# Shaping a nanobody against a bacterial cupin

The nanobody covers a patch of short strands and adjoining loops on a bacterial Cupin 2 domain-containing protein. Alanines, prolines and a glycine make up much of this surface, interspersed with threonines, an asparagine and a few charged side chains.

Target sequence: MSNLFADLPPEGAAEEAFATLLTAPGARIERIVSRGQASPPGFWYDQDEDEWVAVLAGAATLRFEDTPAPLNLTAGDHVWIAAHRRHRVEATADPTIWLAVHLARG

Starting nanobody: QVQLVESGGGLVQAGGSLRLSCAASGSTSNIINMGWYRQAPGKQRELVAAIYRSGSIYYADSVKGRFTLSRDNAKNTVYLQMNSLKPEDTAVYYCNVLSYEIYWGQGTQVTVSS

The two are predicted to dock like this:
Amino acid sequence: MSNLFADLPPEGAAEEAFATLLTAPGARIERIVSRGQASPPGFWYDQDEDEWVAVLAGAATLRFEDTPAPLNLTAGDHVWIAAHRRHRVEATADPTIWLAVHLARG
Amino acid sequence: QVQLVESGGGLVQAGGSLRLSCAASGSTSNIINMGWYRQAPGKQRELVAAIYRSGSIYYADSVKGRFTLSRDNAKNTVYLQMNSLKPEDTAVYYCNVLSYEIYWGQGTQVTVSS
Repeated sequence: MSNLFADLPPEGAAEEAFATLLTAPGARIERIVSRGQASPPGFWYDQDEDEWVAVLAGAATLRFEDTPAPLNLTAGDHVWIAAHRRHRVEATADPTIWLAVHLARG
Repeated sequence: QVQLVESGGGLVQAGGSLRLSCAASGSTSNIINMGWYRQAPGKQRELVAAIYRSGSIYYADSVKGRFTLSRDNAKNTVYLQMNSLKPEDTAVYYCNVLSYEIYWGQGTQVTVSS
């Protein structure tokens, strides 16, 4: 795809849509499209890679296990998530388009 | 666009109760959370409680067990029941709504006297 706002998953999709945009040594770039999905109860991401993620459109709420207060994101906001920093998605607007960069750092 | 109307503040003696309400109107179909912040004189605005679209609720540690947040989805209204109020709860309380943008109410004063 050549436009990050085009070719979104259909409304009512059960799961978020992930598309790999670039894979390079030590880096992976993906688009994520949420349509109201949230992390299941009790689920926490715990990733081996660092992640920089930006909201290109929409809105979302993240929660970090080490920081009880939620983090609200709107279009243009971005956040750095260090490897193994446990986090979850509490809510997303329909649609929310994210750009994520995953970095392998030994 | 989302418009917020707050009510329910006032003066109350320590140990008393107040109930705040915030009604959202306008483009409400993509509201993903609603809640309350407060700001005491000379301090930064802090999150008190928030309810997410899923029904999950966050409370600040300073208010857990004393404050209860609830939502009436039919009216797009959230209520903050504040019990066992303390002087340190004195602040302007702001309704906050996250949709595609962050929206704030006008603020309502809560004053808790000794």

Residues are numbered sequentially along each chain, without an antibody numbering scheme. All structures here are models, and every effect on binding is an estimate that no experiment has checked. Each design makes its replacements in the nanobody and is compared with the running best, initially the starting sequence.

## CDR1 and its surroundings

Q: What happens when N30S and I32V are made together?

A: The nanobody becomes a far poorer predicted binder, and the pair is dropped. In the starting complex, its N30 hydrogen-bonds to the backbone of target D94, while its I32 rests against target A59, A60, A91, T92 and A93. The model cannot place the variant reliably. Both replacements shorten a side chain, so lost reach is a plausible cause, but neither can be singled out.

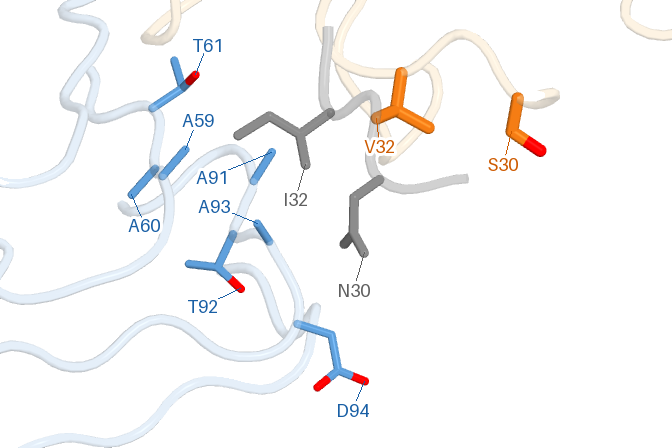
N30S and I32V, laid onto the earlier design's pose near target A59, A60 and A91 to D94, with old side chains gray, new ones orange and target residues blue. Throughout, dashed lines are the polar contacts of just the one model drawn; the discussion ignores those that don't recur across predictions.

Q: How does N33H fare with S99L in CDR3?

A: This design is much less likely to bind, by the model, and is set aside. Binder N33 forms hydrogen bonds with target T61 and N72, whereas binder S99 only grazes target A59. No dependable arrangement emerges after the change. A histidine ring may fit badly between the polar partners, or leucine may crowd its neighbors.

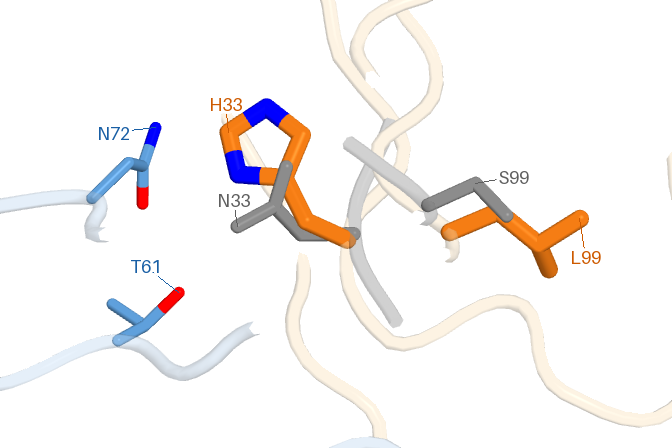
The N33H and S99L design, with target T61 and N72.

Q: What does N30Q do by itself?

A: Predicted affinity rises, and this design becomes the running best. Glutamine keeps the hydrogen bond to the backbone of target D94 and also lies against that residue. It offers the same amide as asparagine on a chain one carbon longer, which probably lets it add surface contact while keeping the polar one.

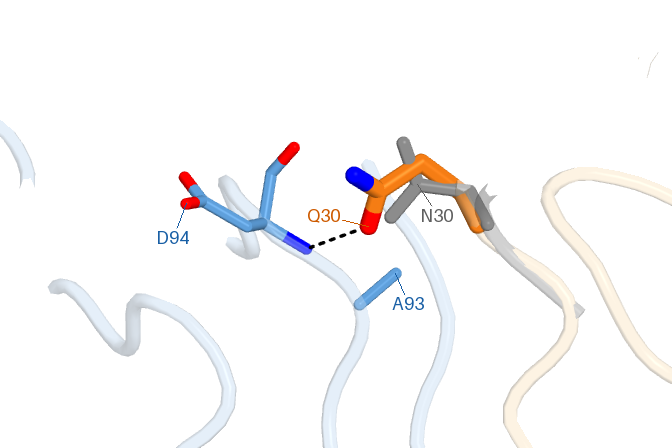
N30Q beside target A93 and D94.

## The target's stretch from E90 to D94

Q: What comes of pairing R53S with Y100F?

A: The pair is predicted to be tolerated, with no real gain, so the running best stands. Binder R53 bonds to the backbone of target T92 in the starting model, but in the running best it merely brushes G36 and T92. Serine sits lightly against target E90, A91 and T92, and the neighboring binder S54 gains hydrogen bonds to the backbone and side chain of E90.

At binder position 100, phenylalanine preserves the ring's contact with target G58 and A93 but lacks the hydroxyl that bonds to the D94 backbone. The gain and the loss could be cancelling, or both could matter little.

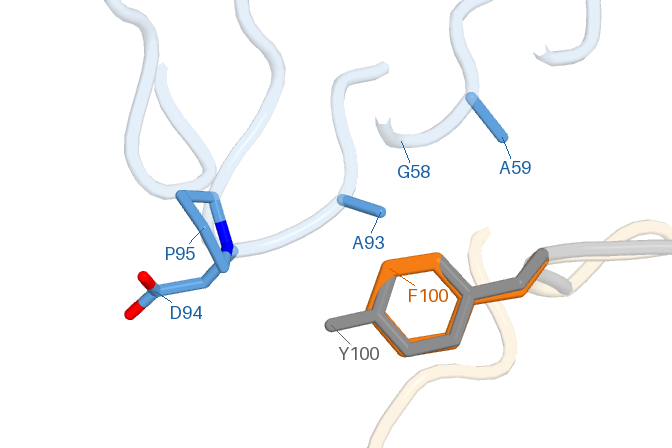
Y100F with target G58, A59, A93, D94 and P95.

Q: And R53S alone?

A: Predicted affinity is essentially unchanged, and the replacement is not kept. Serine again makes only light contact, here with target E90 and A91, and binder S54 again bonds to E90. New hydrogen bonds need not help, perhaps because polar groups must give up water to form them. Since the result is similar with or without Y100F, the hydroxyl of Y100 seems dispensable, at least alongside S53.

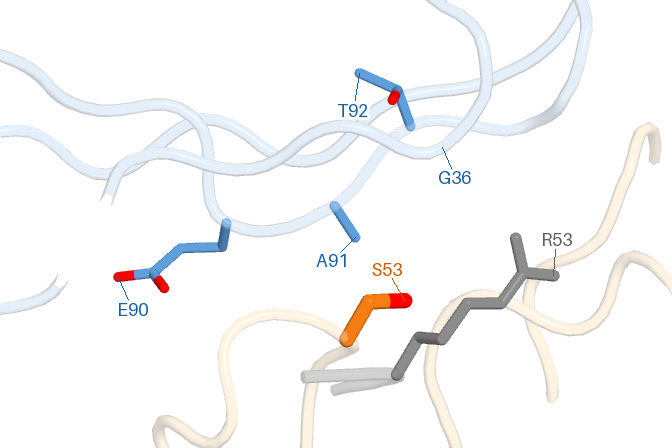
R53S near target G36, E90, A91 and T92.

## CDR3 and CDR2 along the strand from A59 to R63

Q: What if Y100F is combined with L98I?

A: The combination is strongly disfavored by the calculation and is discarded. Binder L98 normally nestles against target A59 and N72, with Y100 nearby on G58 and A93, but the variant finds no trustworthy placement. Y100F is tolerated in its other pairing, so suspicion falls on L98I, although this design does not isolate it. Isoleucine matches leucine in size but branches closer to the backbone.

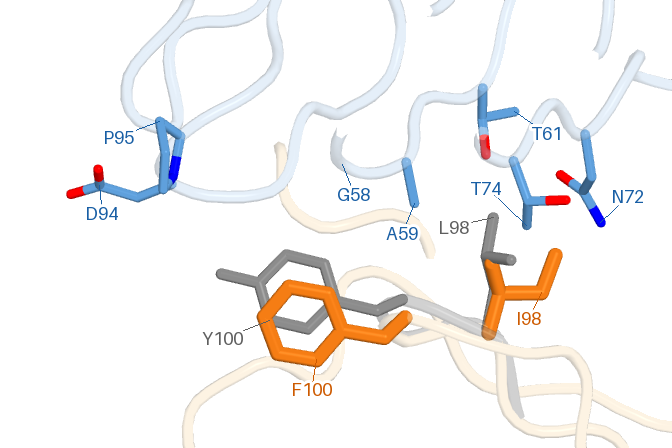
L98I and Y100F, laid onto the earlier design's pose near target G58, A59, N72 and D94.

Q: What is the effect of Y58T in CDR2?

A: It yields a better predicted binder and joins N30Q in the running best. The binder's tyrosine lies across the target loop of P68, A69 and P70. Threonine only just reaches target R63 and P68, while framework residue L47, already against target P70, gains contact with A69. Removing the bulky ring may let the framework settle closer to the loop.

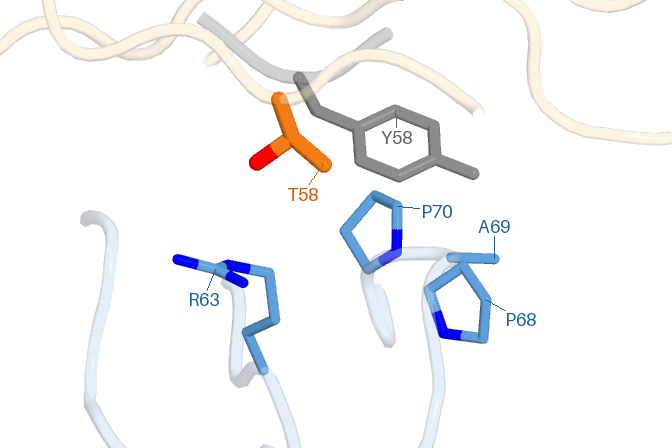
Y58T with target R63, P68, A69 and P70.

Q: Does S99T make a difference?

A: The calculation is about neutral on it, and the running best is unchanged. Like serine, threonine scarcely meets target A59. Elsewhere, binder T58 comes to rest against target R63, but binder Q30 loses its hydrogen bond and close contact with D94, and binder L98 loses its contact with A59. These shifts may offset one another.

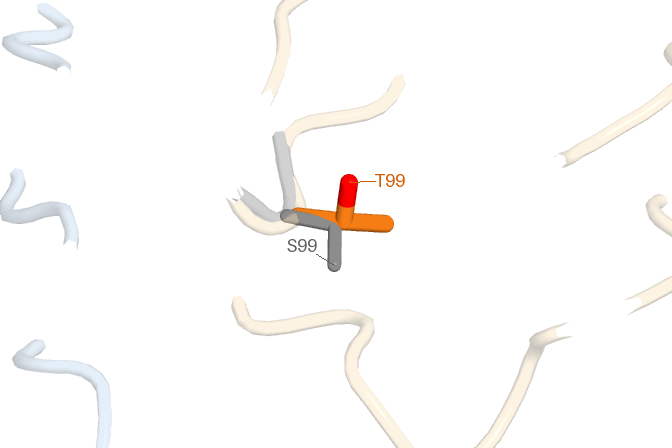
S99T, with no target residue close enough to be drawn.

Q: How do L98Y and I102L perform together?

A: Predicted affinity falls steeply, and neither is retained. In the running best, binder L98 sits against target A59 and N72, and binder I102 skims N72 and T74. The model reaches no settled complex for the variant. Tyrosine may be too large for the space leucine occupies, though a contribution from I102L cannot be excluded.

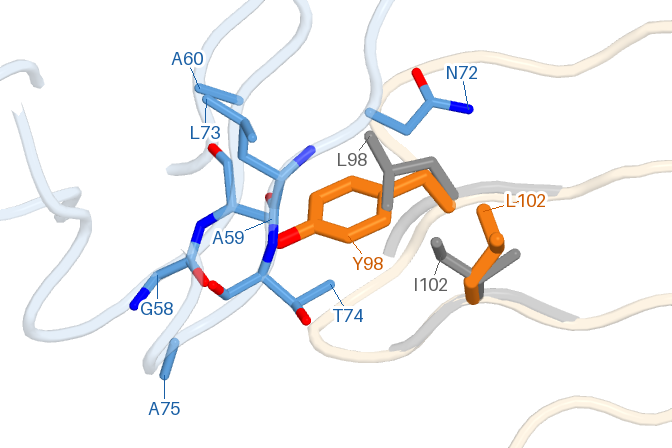
L98Y and I102L, laid onto the earlier design's pose near target A59, N72, L73 and T74.

Q: What about L98V as a single replacement?

A: It is predicted to be severely damaging, so leucine stays. The binding arrangement becomes uncertain, and this time position 98 alone is responsible. Valine is hydrophobic too, but it is shorter and branches at its first side-chain carbon. The site by target A59 and N72 appears to need a particular shape as well as a nonpolar group.

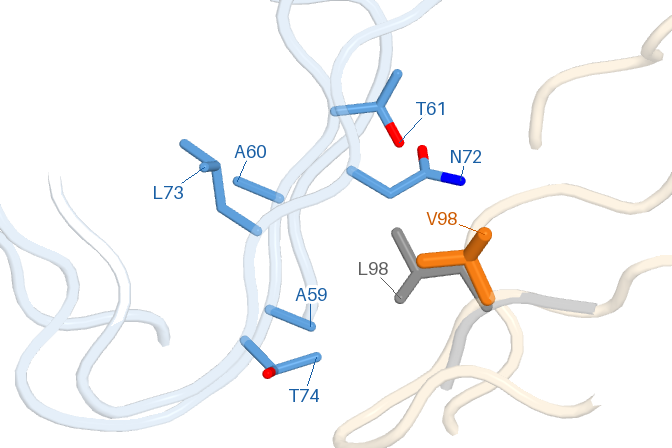
L98V, laid onto the earlier design's pose near target A59, T61, N72 and T74.

## The region around target E90, T61 and N72

Q: What follows from S56T with E101D?

A: The design is a poorer predicted binder and is not carried forward. Binder position 56 makes glancing contact with target E90 both before and after, as does position 101 with target T74. The contacts do not explain the decline, and the two replacements cannot be separated.

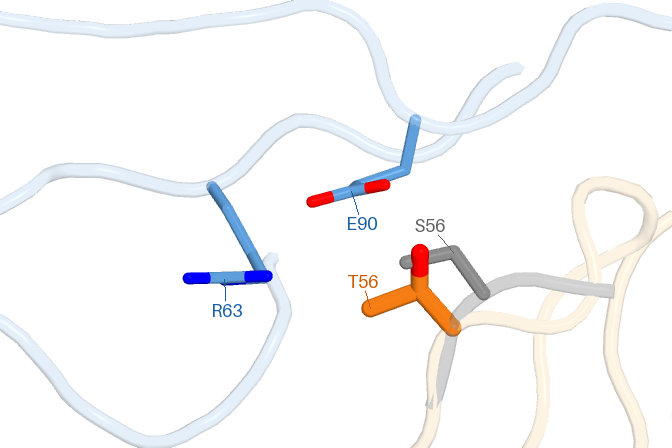
S56T near target R63 and E90.

Q: How does the model treat Y52F?

A: It disfavors the replacement, and tyrosine remains. Phenylalanine lies against the same target residues, T61, P70 and E90. Binder L47 even gains contact with target P68, and binder T58 bonds to the P68 backbone. The missing hydroxyl may suit the polar surroundings of T61 and E90, but no specific lost bond accounts for the result.

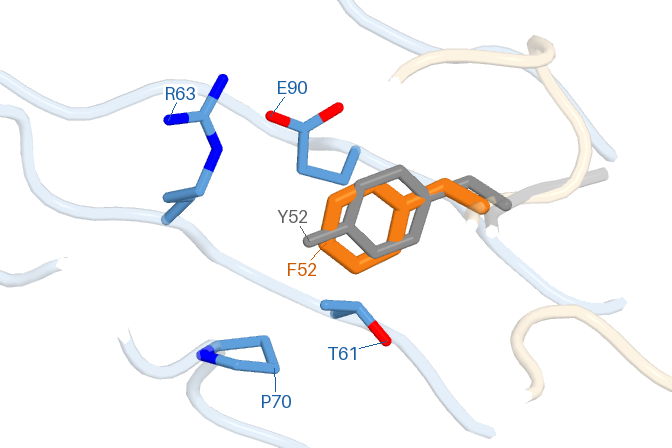
Y52F among target T61, R63, P70 and E90.

Q: What happens with N33T and S99T together?

A: The pair is predicted to be advantageous, and both enter the running best. Binder T33 keeps the hydrogen bond to target T61 and gives up the one to N72, which now bonds to binder N96. Binder T99 still has little contact with target A59. Binder T58 settles against target R63, while Q30 loses its close fit on D94 but keeps its backbone bond.

S99T alone is neutral on the same background, so the gain probably comes from N33T or from the combination. A compact threonine may satisfy T61 while leaving N72 available to another partner.

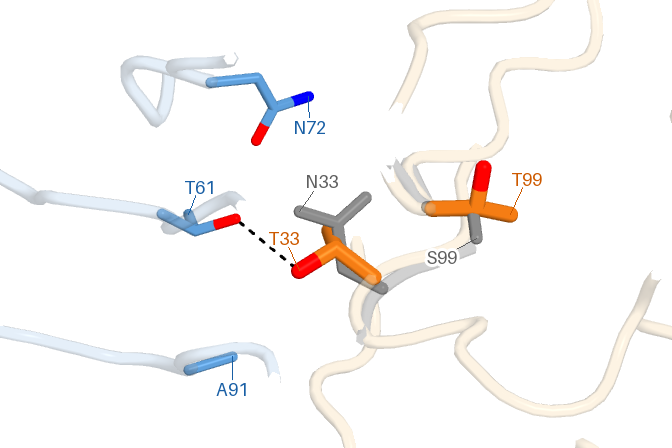
The N33T and S99T design, with target T61, N72 and A91.

Q: How does Y52F behave now that T33 and T99 are present?

A: The design is far less likely to bind, by the model, and is rejected. The nanobody shifts on the target, and F52 has no consistent partner in place of target T61, P70 and E90. Binder T58 loses the hydrogen bond it makes to target R63 in the running best, and binder N96 and I102 both lose hold of target N72. The tyrosine hydroxyl matters in both backgrounds, and the size of its effect seems to depend on the surrounding residues.

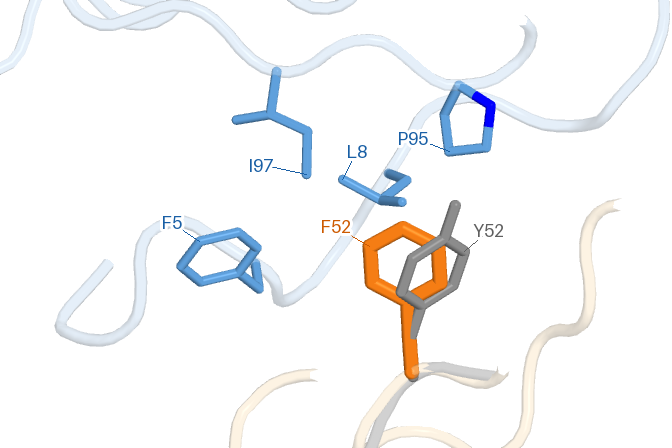
Y52F, with the old binder laid onto the new pose near target F5, L8, P95 and I97.

## The nonpolar patch around target A59

Q: What does L98T do?

A: Predicted affinity drops sharply, and the running best holds. Leucine's contact with target A59 and N72 gives way to a complex the model cannot pin down. Threonine is shaped much like valine and adds a polar hydroxyl. Every alternative tried here either branches next to the backbone or is much bulkier, consistent with a site that fits leucine closely.

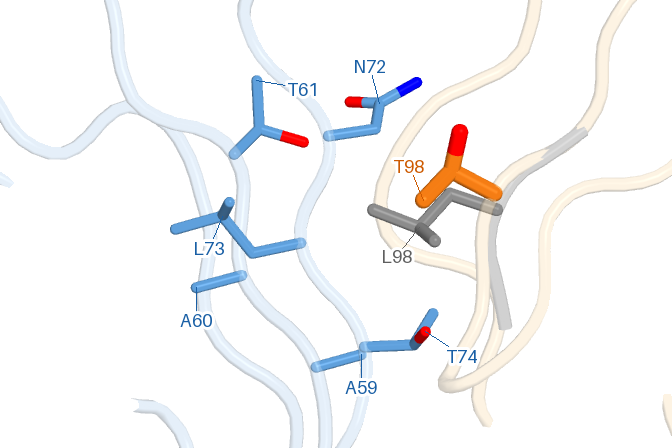
L98T, laid onto the earlier design's pose near target A59, T61, N72 and T74.

Q: What is the result of I32P with T58N?

A: The calculation heavily disfavors the pair, and it is not kept. Binder I32 covers target A59, A60 and A91 to A93, while binder T58 both leans on and hydrogen-bonds to target R63. The variant has no reliable placement. Proline could distort CDR1 and uncover the patch, and asparagine could upset the R63 contact, but their shares are unknown.

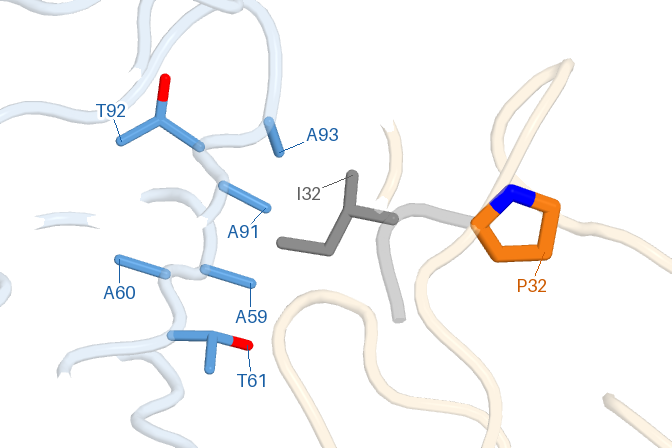
I32P, laid onto the earlier design's pose near target A59, A60, A91, T92 and A93.

## The resulting interface

The best design overall carries N30Q, N33T, Y58T and S99T. It is a far better predicted binder than the starting nanobody, and its interface is modelled with confidence.

Final nanobody: QVQLVESGGGLVQAGGSLRLSCAASGSTSQIITMGWYRQAPGKQRELVAAIYRSGSITYADSVKGRFTLSRDNAKNTVYLQMNSLKPEDTAVYYCNVLTYEIYWGQGTQVTVSS

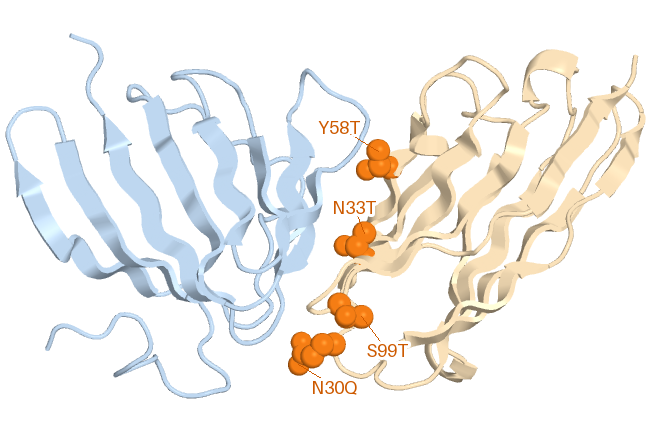
The final complex, with the target pale blue, the binder pale orange and side chains that differ from the start as orange spheres.

Q: What does this target want from a binder?

A: The predictions favor closely fitted nonpolar side chains on its alanine-rich surface: binder L98 against target A59 and N72, and I32 across A59, A60 and A91 to A93, although I32 is only ever replaced in pairs. They favor tyrosine at binder position 52, over target T61, P70 and E90. The ring at position 100 covers target G58 and A93, and its hydroxyl appears optional.

Around these, the model prefers glutamine at binder position 30 to reach the D94 backbone, and small threonines at 33 and 58 to meet target T61 and R63. Binder N96 and I102 engage target N72, and framework L47 rests on target A69 and P70. Serine is tolerated at binder position 53, as is either serine or threonine at 99.

The calculations argue against replacing L98, removing the hydroxyl of Y52 or keeping the bulky tyrosine at 58. They also discourage the pairs that alter I32, N33H with S99L, and S56T with E101D. On this surface, even a chemically conservative replacement can carry a large predicted cost.